# Nanobody design against a Nocardia phosphopantetheine-binding protein

The target is a phosphopantetheine-binding protein from an unclassified Nocardia.

Target sequence, possibly one domain of the protein: MTATTTKVASYITSSFARDLVGTELPGDADLHAMGIVNSLGLVRLVSWVGQEFDIPVAELDFTPDQFHTVDRIVEFIRIHTDRRP

Starting nanobody, numbered sequentially along the chain: QVQLVETGGGLVQAGGSLRLSCAASGRTLSDYDMAWFRQAPGTEREFVALIGVYGVALYADSVKGRFVISRDNDKNMAYLQMNSLKSEDTAIYYCGAVPPDSDDGGDLISSFDYWGQGTQVTVSS

A model of the two together, with the target as the first chain:
Amino acid sequence: MTATTTKVASYITSSFARDLVGTELPGDADLHAMGIVNSLGLVRLVSWVGQEFDIPVAELDFTPDQFHTVDRIVEFIRIHTDRRP
Amino acid sequence: QVQLVETGGGLVQAGGSLRLSCAASGRTLSDYDMAWFRQAPGTEREFVALIGVYGVALYADSVKGRFVISRDNDKNMAYLQMNSLKSEDTAIYYCGAVPPDSDDGGDLISSFDYWGQGTQVTVSS
Repeated sequence: MTATTTKVASYITSSFARDLVGTELPGDADLHAMGIVNSLGLVRLVSWVGQEFDIPVAELDFTPDQFHTVDRIVEFIRIHTDRRP
Repeated sequence: QVQLVETGGGLVQAGGSLRLSCAASGRTLSDYDMAWFRQAPGTEREFVALIGVYGVALYADSVKGRFVISRDNDKNMAYLQMNSLKSEDTAIYYCGAVPPDSDDGGDLISSFDYWGQGTQVTVSS
């Protein structure tokens, strides 16, 4: 697990699924299908990603499926944190 | 206590545009996530768009690319710009507000503490 992966997974469990704190959240687990994150949770999750990784998420044209899994969120972060001004 | 009032509804031809406004009183909206929902007769209230306190927006698939949600915290307003309107967009549109610490893992509608009375949008073909 990368440090980014661990940070994202820990935020998701502590914020949206406290009963899973301390357990491994698989990187390909669909957070929406599991009922962990609804539309409101998604907006809050995207907002947290923007704040935590200094990404201007409010100005980006993202899709919900980019945030359906930890793996996809980590990919979003990687894409938007290289060489940004 | 937040009171919300929607305006800007009306009758419009298919392909047309409308801009809905949600004016708040009692408290500033700057701490609240804001959303638009809609309800046609005989249906459940349906999610349309949501905007967070930091400006992140999310849309229902049926309106994405056509509708734009925005907020102006200085004017204590939220907006819904509706473009390329279709007959299936006909509904009463409701503005809702939710505190930032609300439950966000369950039923979306139940998370919203405050609702306006709604504004009618009618799209004729």

All structures and outcomes described here are computed predictions, and none has been tested experimentally.

## L58E

Leu58, in the binder's CDR2, lies against the target's Ser39, Leu42 and Val43. The glutamate variant is predicted to bind far worse than the starting design. It yields no reliable pose, so its contacts cannot be read, but a carboxylate would probably be costly to bury against this largely nonpolar patch.

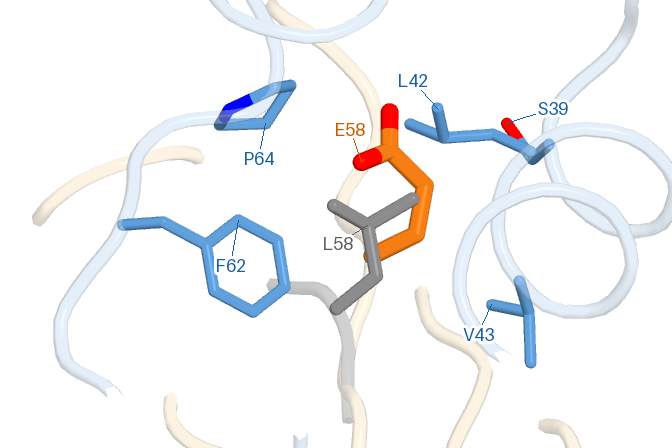
L58E beside target Ser39, Leu42, Val43, Phe62 and Pro64, with the old side chain gray, the new one orange and target residues blue. Each close-up shows one of several predicted models, with close polar atoms joined by dashes; the discussion ignores those that don't recur across predictions.

## G55D/L108R

Gly55 in CDR2 grazes the target's Ala58, while Leu108 in CDR3 rests on its Ser39 and Leu40. The predicted consequence for complex formation is a loss. Asp55 is as peripheral as the glycine was, and Arg108 gives up the leucine's packing for a glancing contact with target Asn38. That lost packing is the likelier cause, though the two changes are not separated.

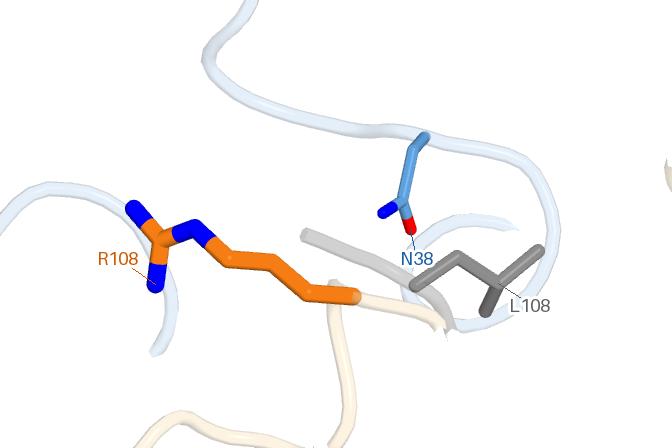
L108R near target Asn38, with the old binder laid onto the new pose.

## D33E/D104V

Asp33 in CDR1 packs against target Leu40 and forms a salt bridge with Arg44, whereas Asp104 in CDR3 only brushes target Asn38. Set against the starting design, this mutant is predicted to bind better, and it becomes the current lead.

Glu33 keeps both interactions and adds packing against Arg44. Val104 settles against the target's Phe16, Leu40, Gly41 and Arg44, with a backbone hydrogen bond to Asn38. Covering that mostly nonpolar surface with a hydrophobic side chain is an attractive explanation, but Glu33 may contribute too.

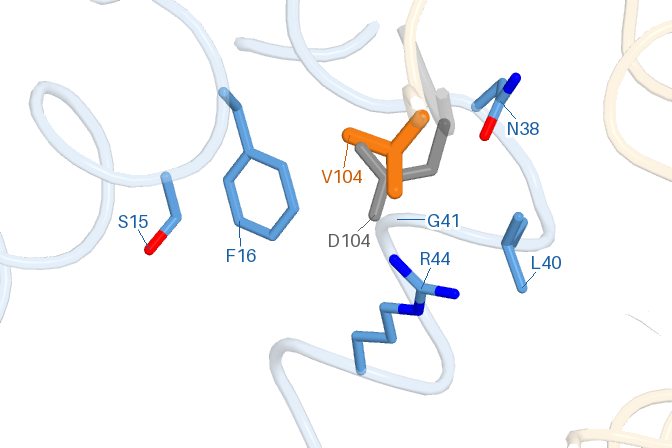
D104V among target Ser15, Phe16, Asn38, Leu40, Gly41 and Arg44.

## E33W

The binder's new Glu33 contacts target Leu40 and pairs with Arg44. With tryptophan here, the computed binding is much weaker, and no dependable pose emerges. The indole cannot make the salt bridge and is probably too bulky for the site as well.

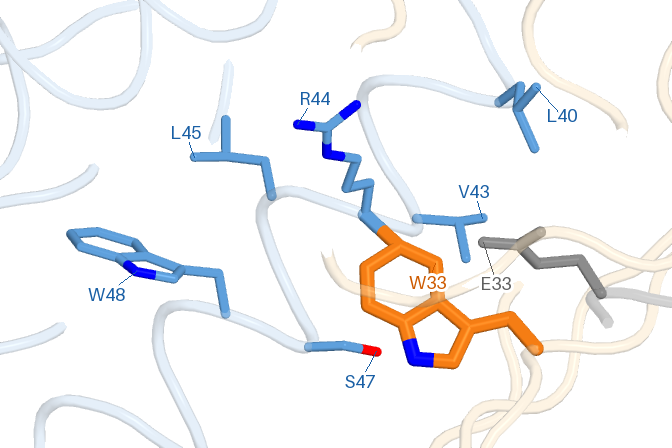
E33W with target Leu40, Val43, Arg44, Leu45, Ser47 and Trp48.

## P100I

In the current lead, Pro100 of CDR3 makes only slight contact with target Arg44. If isoleucine is introduced, the predicted verdict is improvement, and the change is carried forward.

Ile100 makes a backbone hydrogen bond to Arg44. Elsewhere, binder Val56 gains packing on target Ala58, and binder Leu108 on Ser39. Since the isoleucine side chain finds no partner of its own, removing the proline ring may simply let the loop seat better.

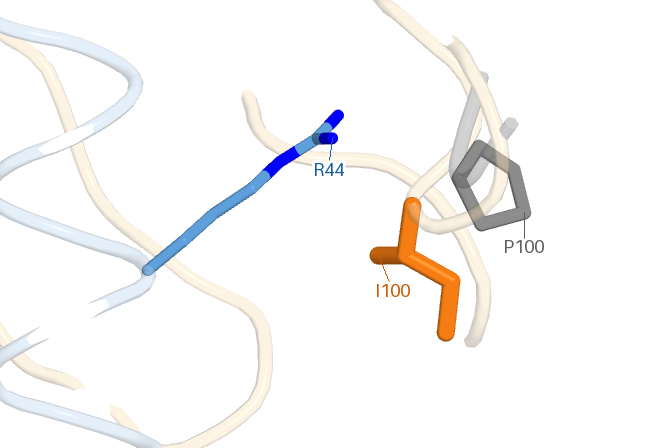
P100I beside target Arg44.

## L58A

This mutant shortens binder Leu58, which covers target Ser39, Leu42 and Val43. The result is expected to bind about as tightly as the current lead, which stays in place.

Ala58 just reaches Val43, and the binder's framework residue Phe47 picks up target Ser39 as Leu108 lets go of it. Taken with L58E, this suggests that the leucine's packing is dispensable and that the glutamate's problem was its charge.

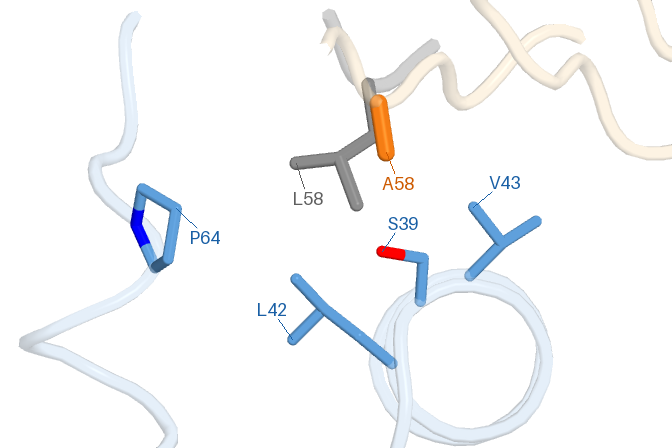
L58A with target Ser39, Leu42, Val43 and Pro64.

## G55F/V56M

Binder Gly55 skims target Ala58, and its neighbor Val56 nestles among the target's Val43, Val46, Ser47, Val57, Ala58 and Phe62. This variant is predicted to bind the target far worse.

Phe55 gains nothing for its size, and Met56 keeps most of the valine's partners but loses Ser47 and Ala58. Methionine may fit the site poorly, or the CDR2 turn may need its glycine; this pair cannot distinguish the two.

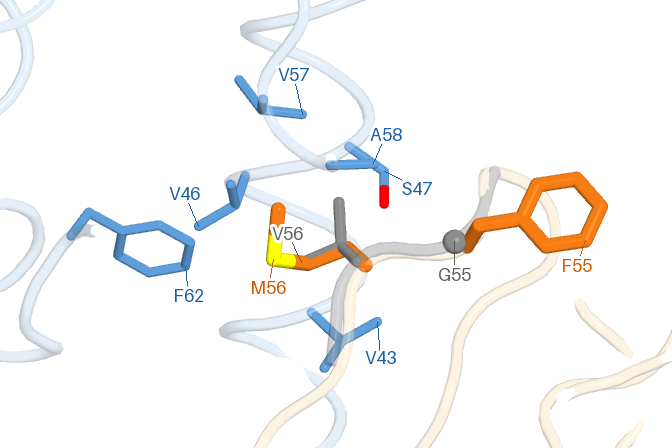
V56M and G55F with target Val43, Val46, Ser47, Val57, Ala58 and Phe62.

## V104I

Binder Val104 now sits on target Phe16, Leu40 and Arg44. Lengthening it to isoleucine makes no appreciable difference to predicted complex formation, so the lead keeps valine. Ile104 touches the same residues, and the site apparently has room for the extra carbon without rewarding it.

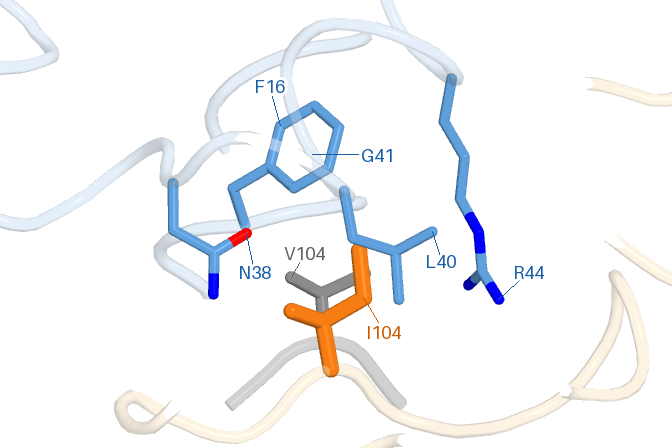
V104I among target Phe16, Asn38, Leu40, Gly41 and Arg44.

## Y54F/V56N/L108Y

On the binder, Tyr54 leans on target Gln51, Val56 occupies the hydrophobic patch around Val43 and Phe62, and Leu108 covers Ser39 and Leu40. Against the current lead, the triple mutant is predicted to be far worse.

The complex cannot be modelled with confidence. A polar amide in the valine's nonpolar site is a natural suspect, but the missing hydroxyl at 54 and the larger ring at 108 cannot be excluded.

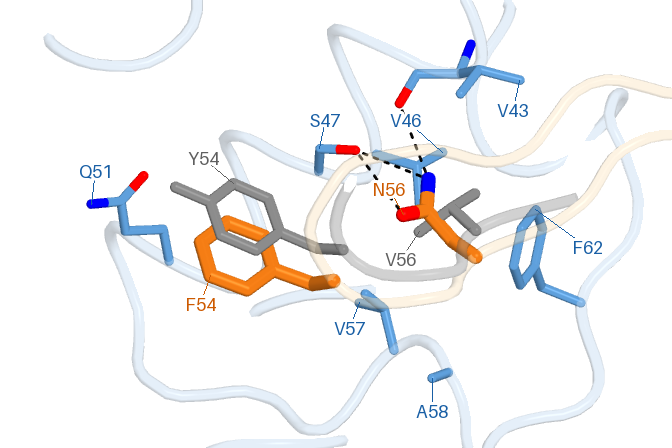
V56N and Y54F with target Val43, Val46, Ser47, Gln51, Val57, Ala58 and Phe62.

## V98D/D103E

In CDR3, Val98 packs against target Leu40, and Asp103 forms a salt bridge with target Arg18. The computed result for this pair is weaker binding.

Asp98 trades Leu40 for a salt bridge with Arg44, Glu103 holds no stable contact, and binder Val56 slips off target Ala58. Arg44 already has Glu33 as a partner, so another acid may not repay the lost packing and the broken Arg18 pairing.

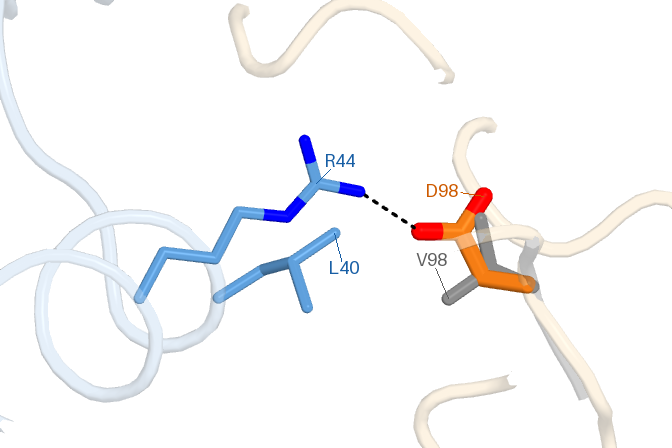
V98D with target Leu40 and Arg44.

## Y54V/P99Q/L108Q

Binder Tyr54 contacts target Gln51, Pro99 hydrogen-bonds to Arg44 through its backbone, and Leu108 lies over Ser39 and Leu40. If all three are changed, the predicted verdict is severe impairment.

Gln99 preserves the backbone bond, but Val54 touches Ser47 instead of Gln51, and Gln108 only skims Asn38, Ser39 and Leu40. Binder Val56 also loses target Ser47 and Ala58, and the bridge from Asp103 to target Arg18 breaks. Both loops seem to loosen, with no single change clearly responsible.

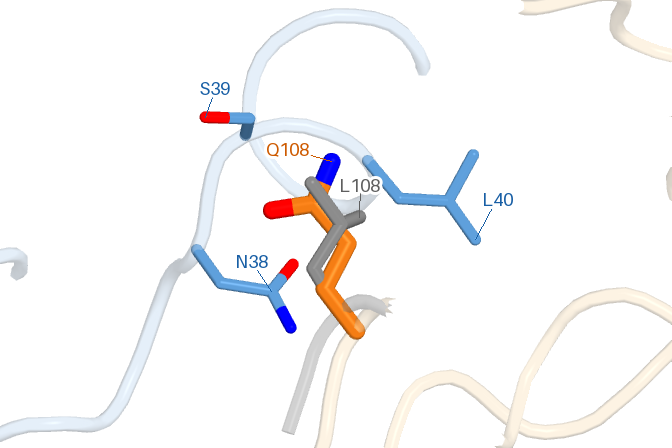
L108Q with target Asn38, Ser39 and Leu40.

## L58N/I100M/S102P

Binder Leu58 packs on target Ser39, Leu42 and Val43. Ile100 and Ser102 both make backbone hydrogen bonds to target Arg44, and the serine adds a further hydrogen bond to it. The resulting nanobody is predicted to be a much looser binder than the current lead.

Asn58 hydrogen-bonds to the Ser39 backbone, while Met100 and Pro102 hardly reach Arg44. The backbones of binder Asp101 and Val104 engage that arginine instead, and Val104 leaves target Phe16 and Leu40. Proline at 102 removes a hydroxyl and restricts the backbone, so it could drive this rearrangement, although it is not tested alone.

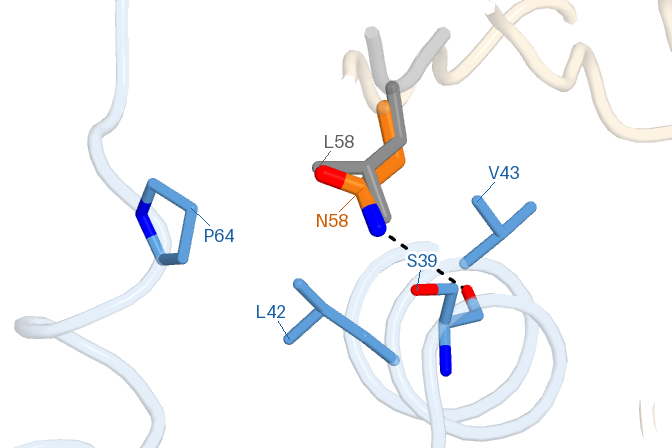
L58N with target Ser39, Leu42, Val43 and Pro64.

## G52A/V56K/L108P

Binder Gly52 is in light contact with target Val43, Val56 fills the adjoining hydrophobic site, and Leu108 rests on Ser39 and Leu40. The prediction for this variant is far poorer binding, with no trustworthy pose. Lysine would bring a charge into a nonpolar site, proline could distort CDR3, and even a methyl at 52 might crowd Val43. Any of these could be enough.

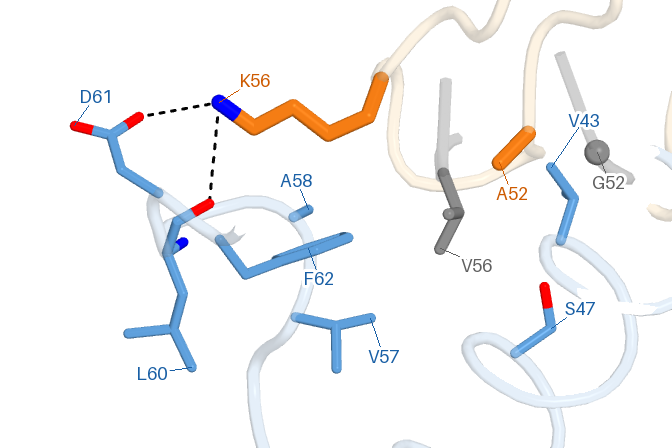
V56K and G52A with target Val43, Ser47, Val57, Ala58, Leu60, Asp61 and Phe62.

## P99K/V104I

Binder Pro99 offers its backbone to target Arg44, and Val104 contacts Phe16, Leu40 and Arg44. Predicted complex formation is essentially unchanged, and the current lead is retained.

Lys99 and Ile104 reproduce the old contacts. Since V104I alone makes little difference, lysine appears to be tolerated too, presumably because position 99 works through its main chain.

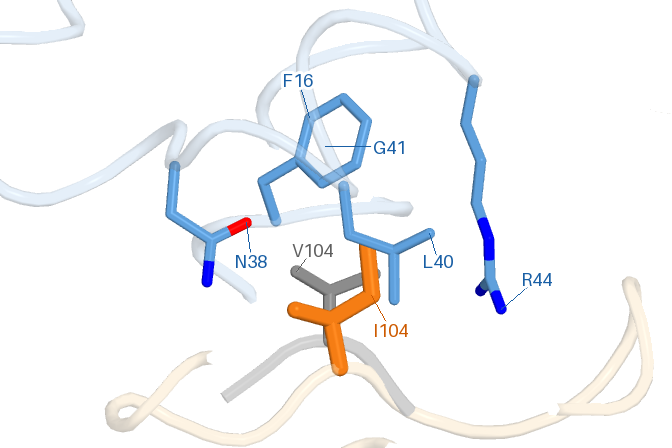
V104I with target Phe16, Asn38, Leu40, Gly41 and Arg44.

## L50S/D103S

Leu50 in CDR2 spans target Ser39, Leu40 and Val43, while binder Asp103 pairs with target Arg18. Relative to the current lead, the double mutant is modelled as binding far worse.

Ser50 scarcely reaches the leucine's partners, Ser103 makes no lasting contact, and binder Glu33 loses its packing on Leu40. The binder's Phe47 and Phe112 pick up target Ser39 and Leu40, respectively, but apparently cannot make up for losing a central hydrophobic side chain and a salt bridge together.

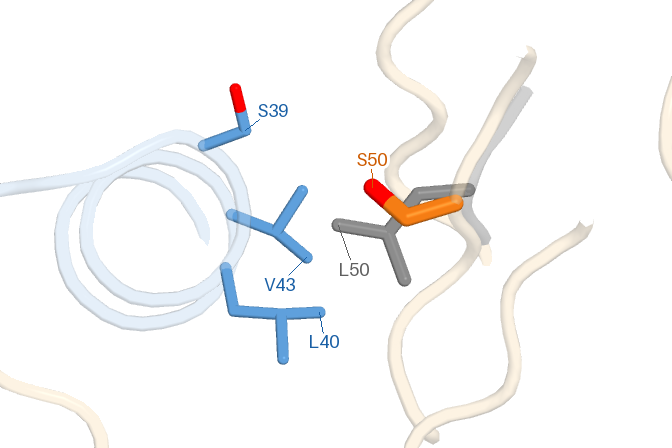
L50S with target Ser39, Leu40 and Val43.

## E33D/A57T/I100E

Binder Glu33 packs against target Leu40 and Arg44 and forms a salt bridge with the latter. Ala57 in CDR2 grazes target Phe62, and Ile100 bonds to Arg44 through its backbone. The computed binding is tighter, and this mutant becomes the current lead.

The restored Asp33 keeps Leu40 and the salt bridge, Thr57 remains marginal, and Glu100 keeps the backbone bond. Binder Phe47 replaces Leu50 on target Ser39, and Val56 loses target Val57. These contacts do not explain the gain. Extra negative charge near Arg44 might help, although Glu100 forms no salt bridge.

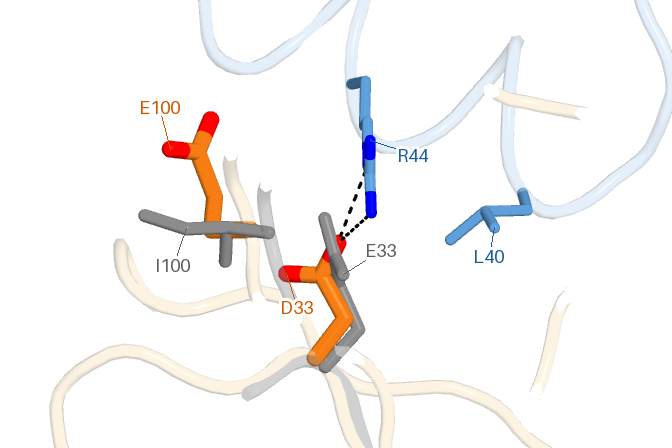
E33D and I100E with target Leu40 and Arg44.

## V56M

In the current lead, binder Val56 sits against target Val43, Val46, Ser47 and Phe62. If methionine alone is introduced, binding is predicted to be greatly impaired, so valine stays.

Met56 reaches target Val57 and Ala58 but loses Val43, and binder Val104 comes off target Gly41. This suggests that methionine could also account for the G55F/V56M result. The lost contacts differ between the two mutants, so the likely common factor is shape, with a compact, branched side chain fitting better than a long, flexible one.

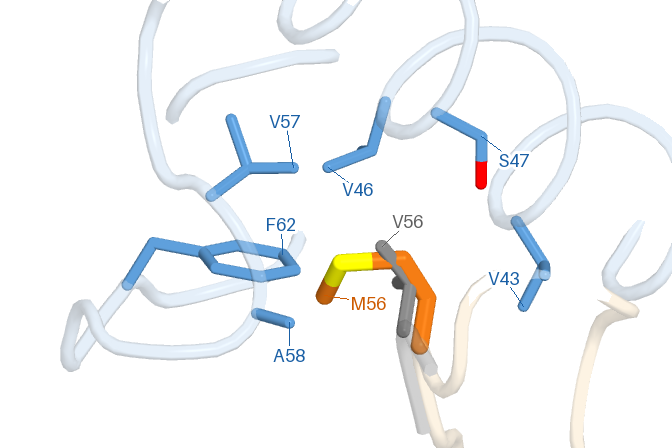
V56M among target Val43, Val46, Ser47, Val57, Ala58 and Phe62.

## What the target wants from a binder

The best design overall is the E33D/A57T/I100E mutant, which is predicted to bind far better than the start, with a confidently modelled interface. Its net changes are A57T, P100E and D104V, since position 33 has returned to aspartate.

Final sequence: QVQLVETGGGLVQAGGSLRLSCAASGRTLSDYDMAWFRQAPGTEREFVALIGVYGVTLYADSVKGRFVISRDNDKNMAYLQMNSLKSEDTAIYYCGAVPEDSDVGGDLISSFDYWGQGTQVTVSS

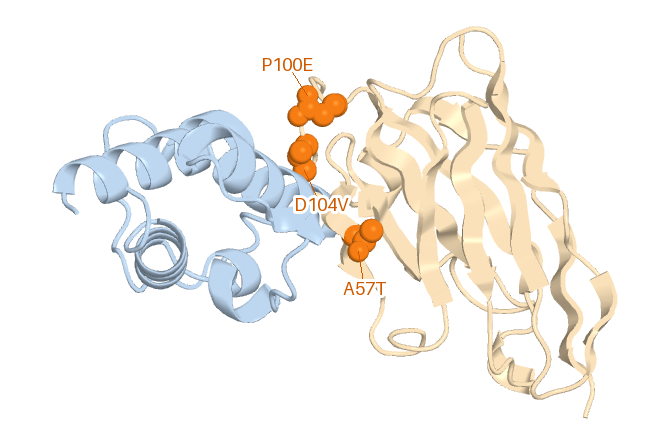
The final complex, with the target pale blue, the binder pale orange and the side chains that differ from the start as orange spheres.

The predictions favor nonpolar cover for the target's helical surface around Leu40 and Val43. Binder Leu50, Val98 and Leu108 gather on Leu40, although the evidence for each comes from combined changes. Position 56 suits a compact valine against target Val43, Val46 and Phe62, and position 104 takes valine or isoleucine against target Phe16 and Leu40. Position 58 accepts leucine or alanine.

The polar anchor is target Arg44. The models favor aspartate or glutamate at binder position 33 to pair with it, along with hydrogen bonds from the CDR3 backbone at 99, 100 and 102. Side chains at 99 and 100 have some freedom, though isoleucine does better than proline at 100. At the edges, the favored designs keep binder Asp103 on target Arg18 and Tyr54 on target Gln51.

The clearest things to avoid, according to the predictions, are tryptophan at binder position 33, methionine at 56 and glutamate at 58. Mutants that include a polar residue at 50, 56, 98 or 108, or proline at 102, also fare poorly, though the blame there may be shared with other changes.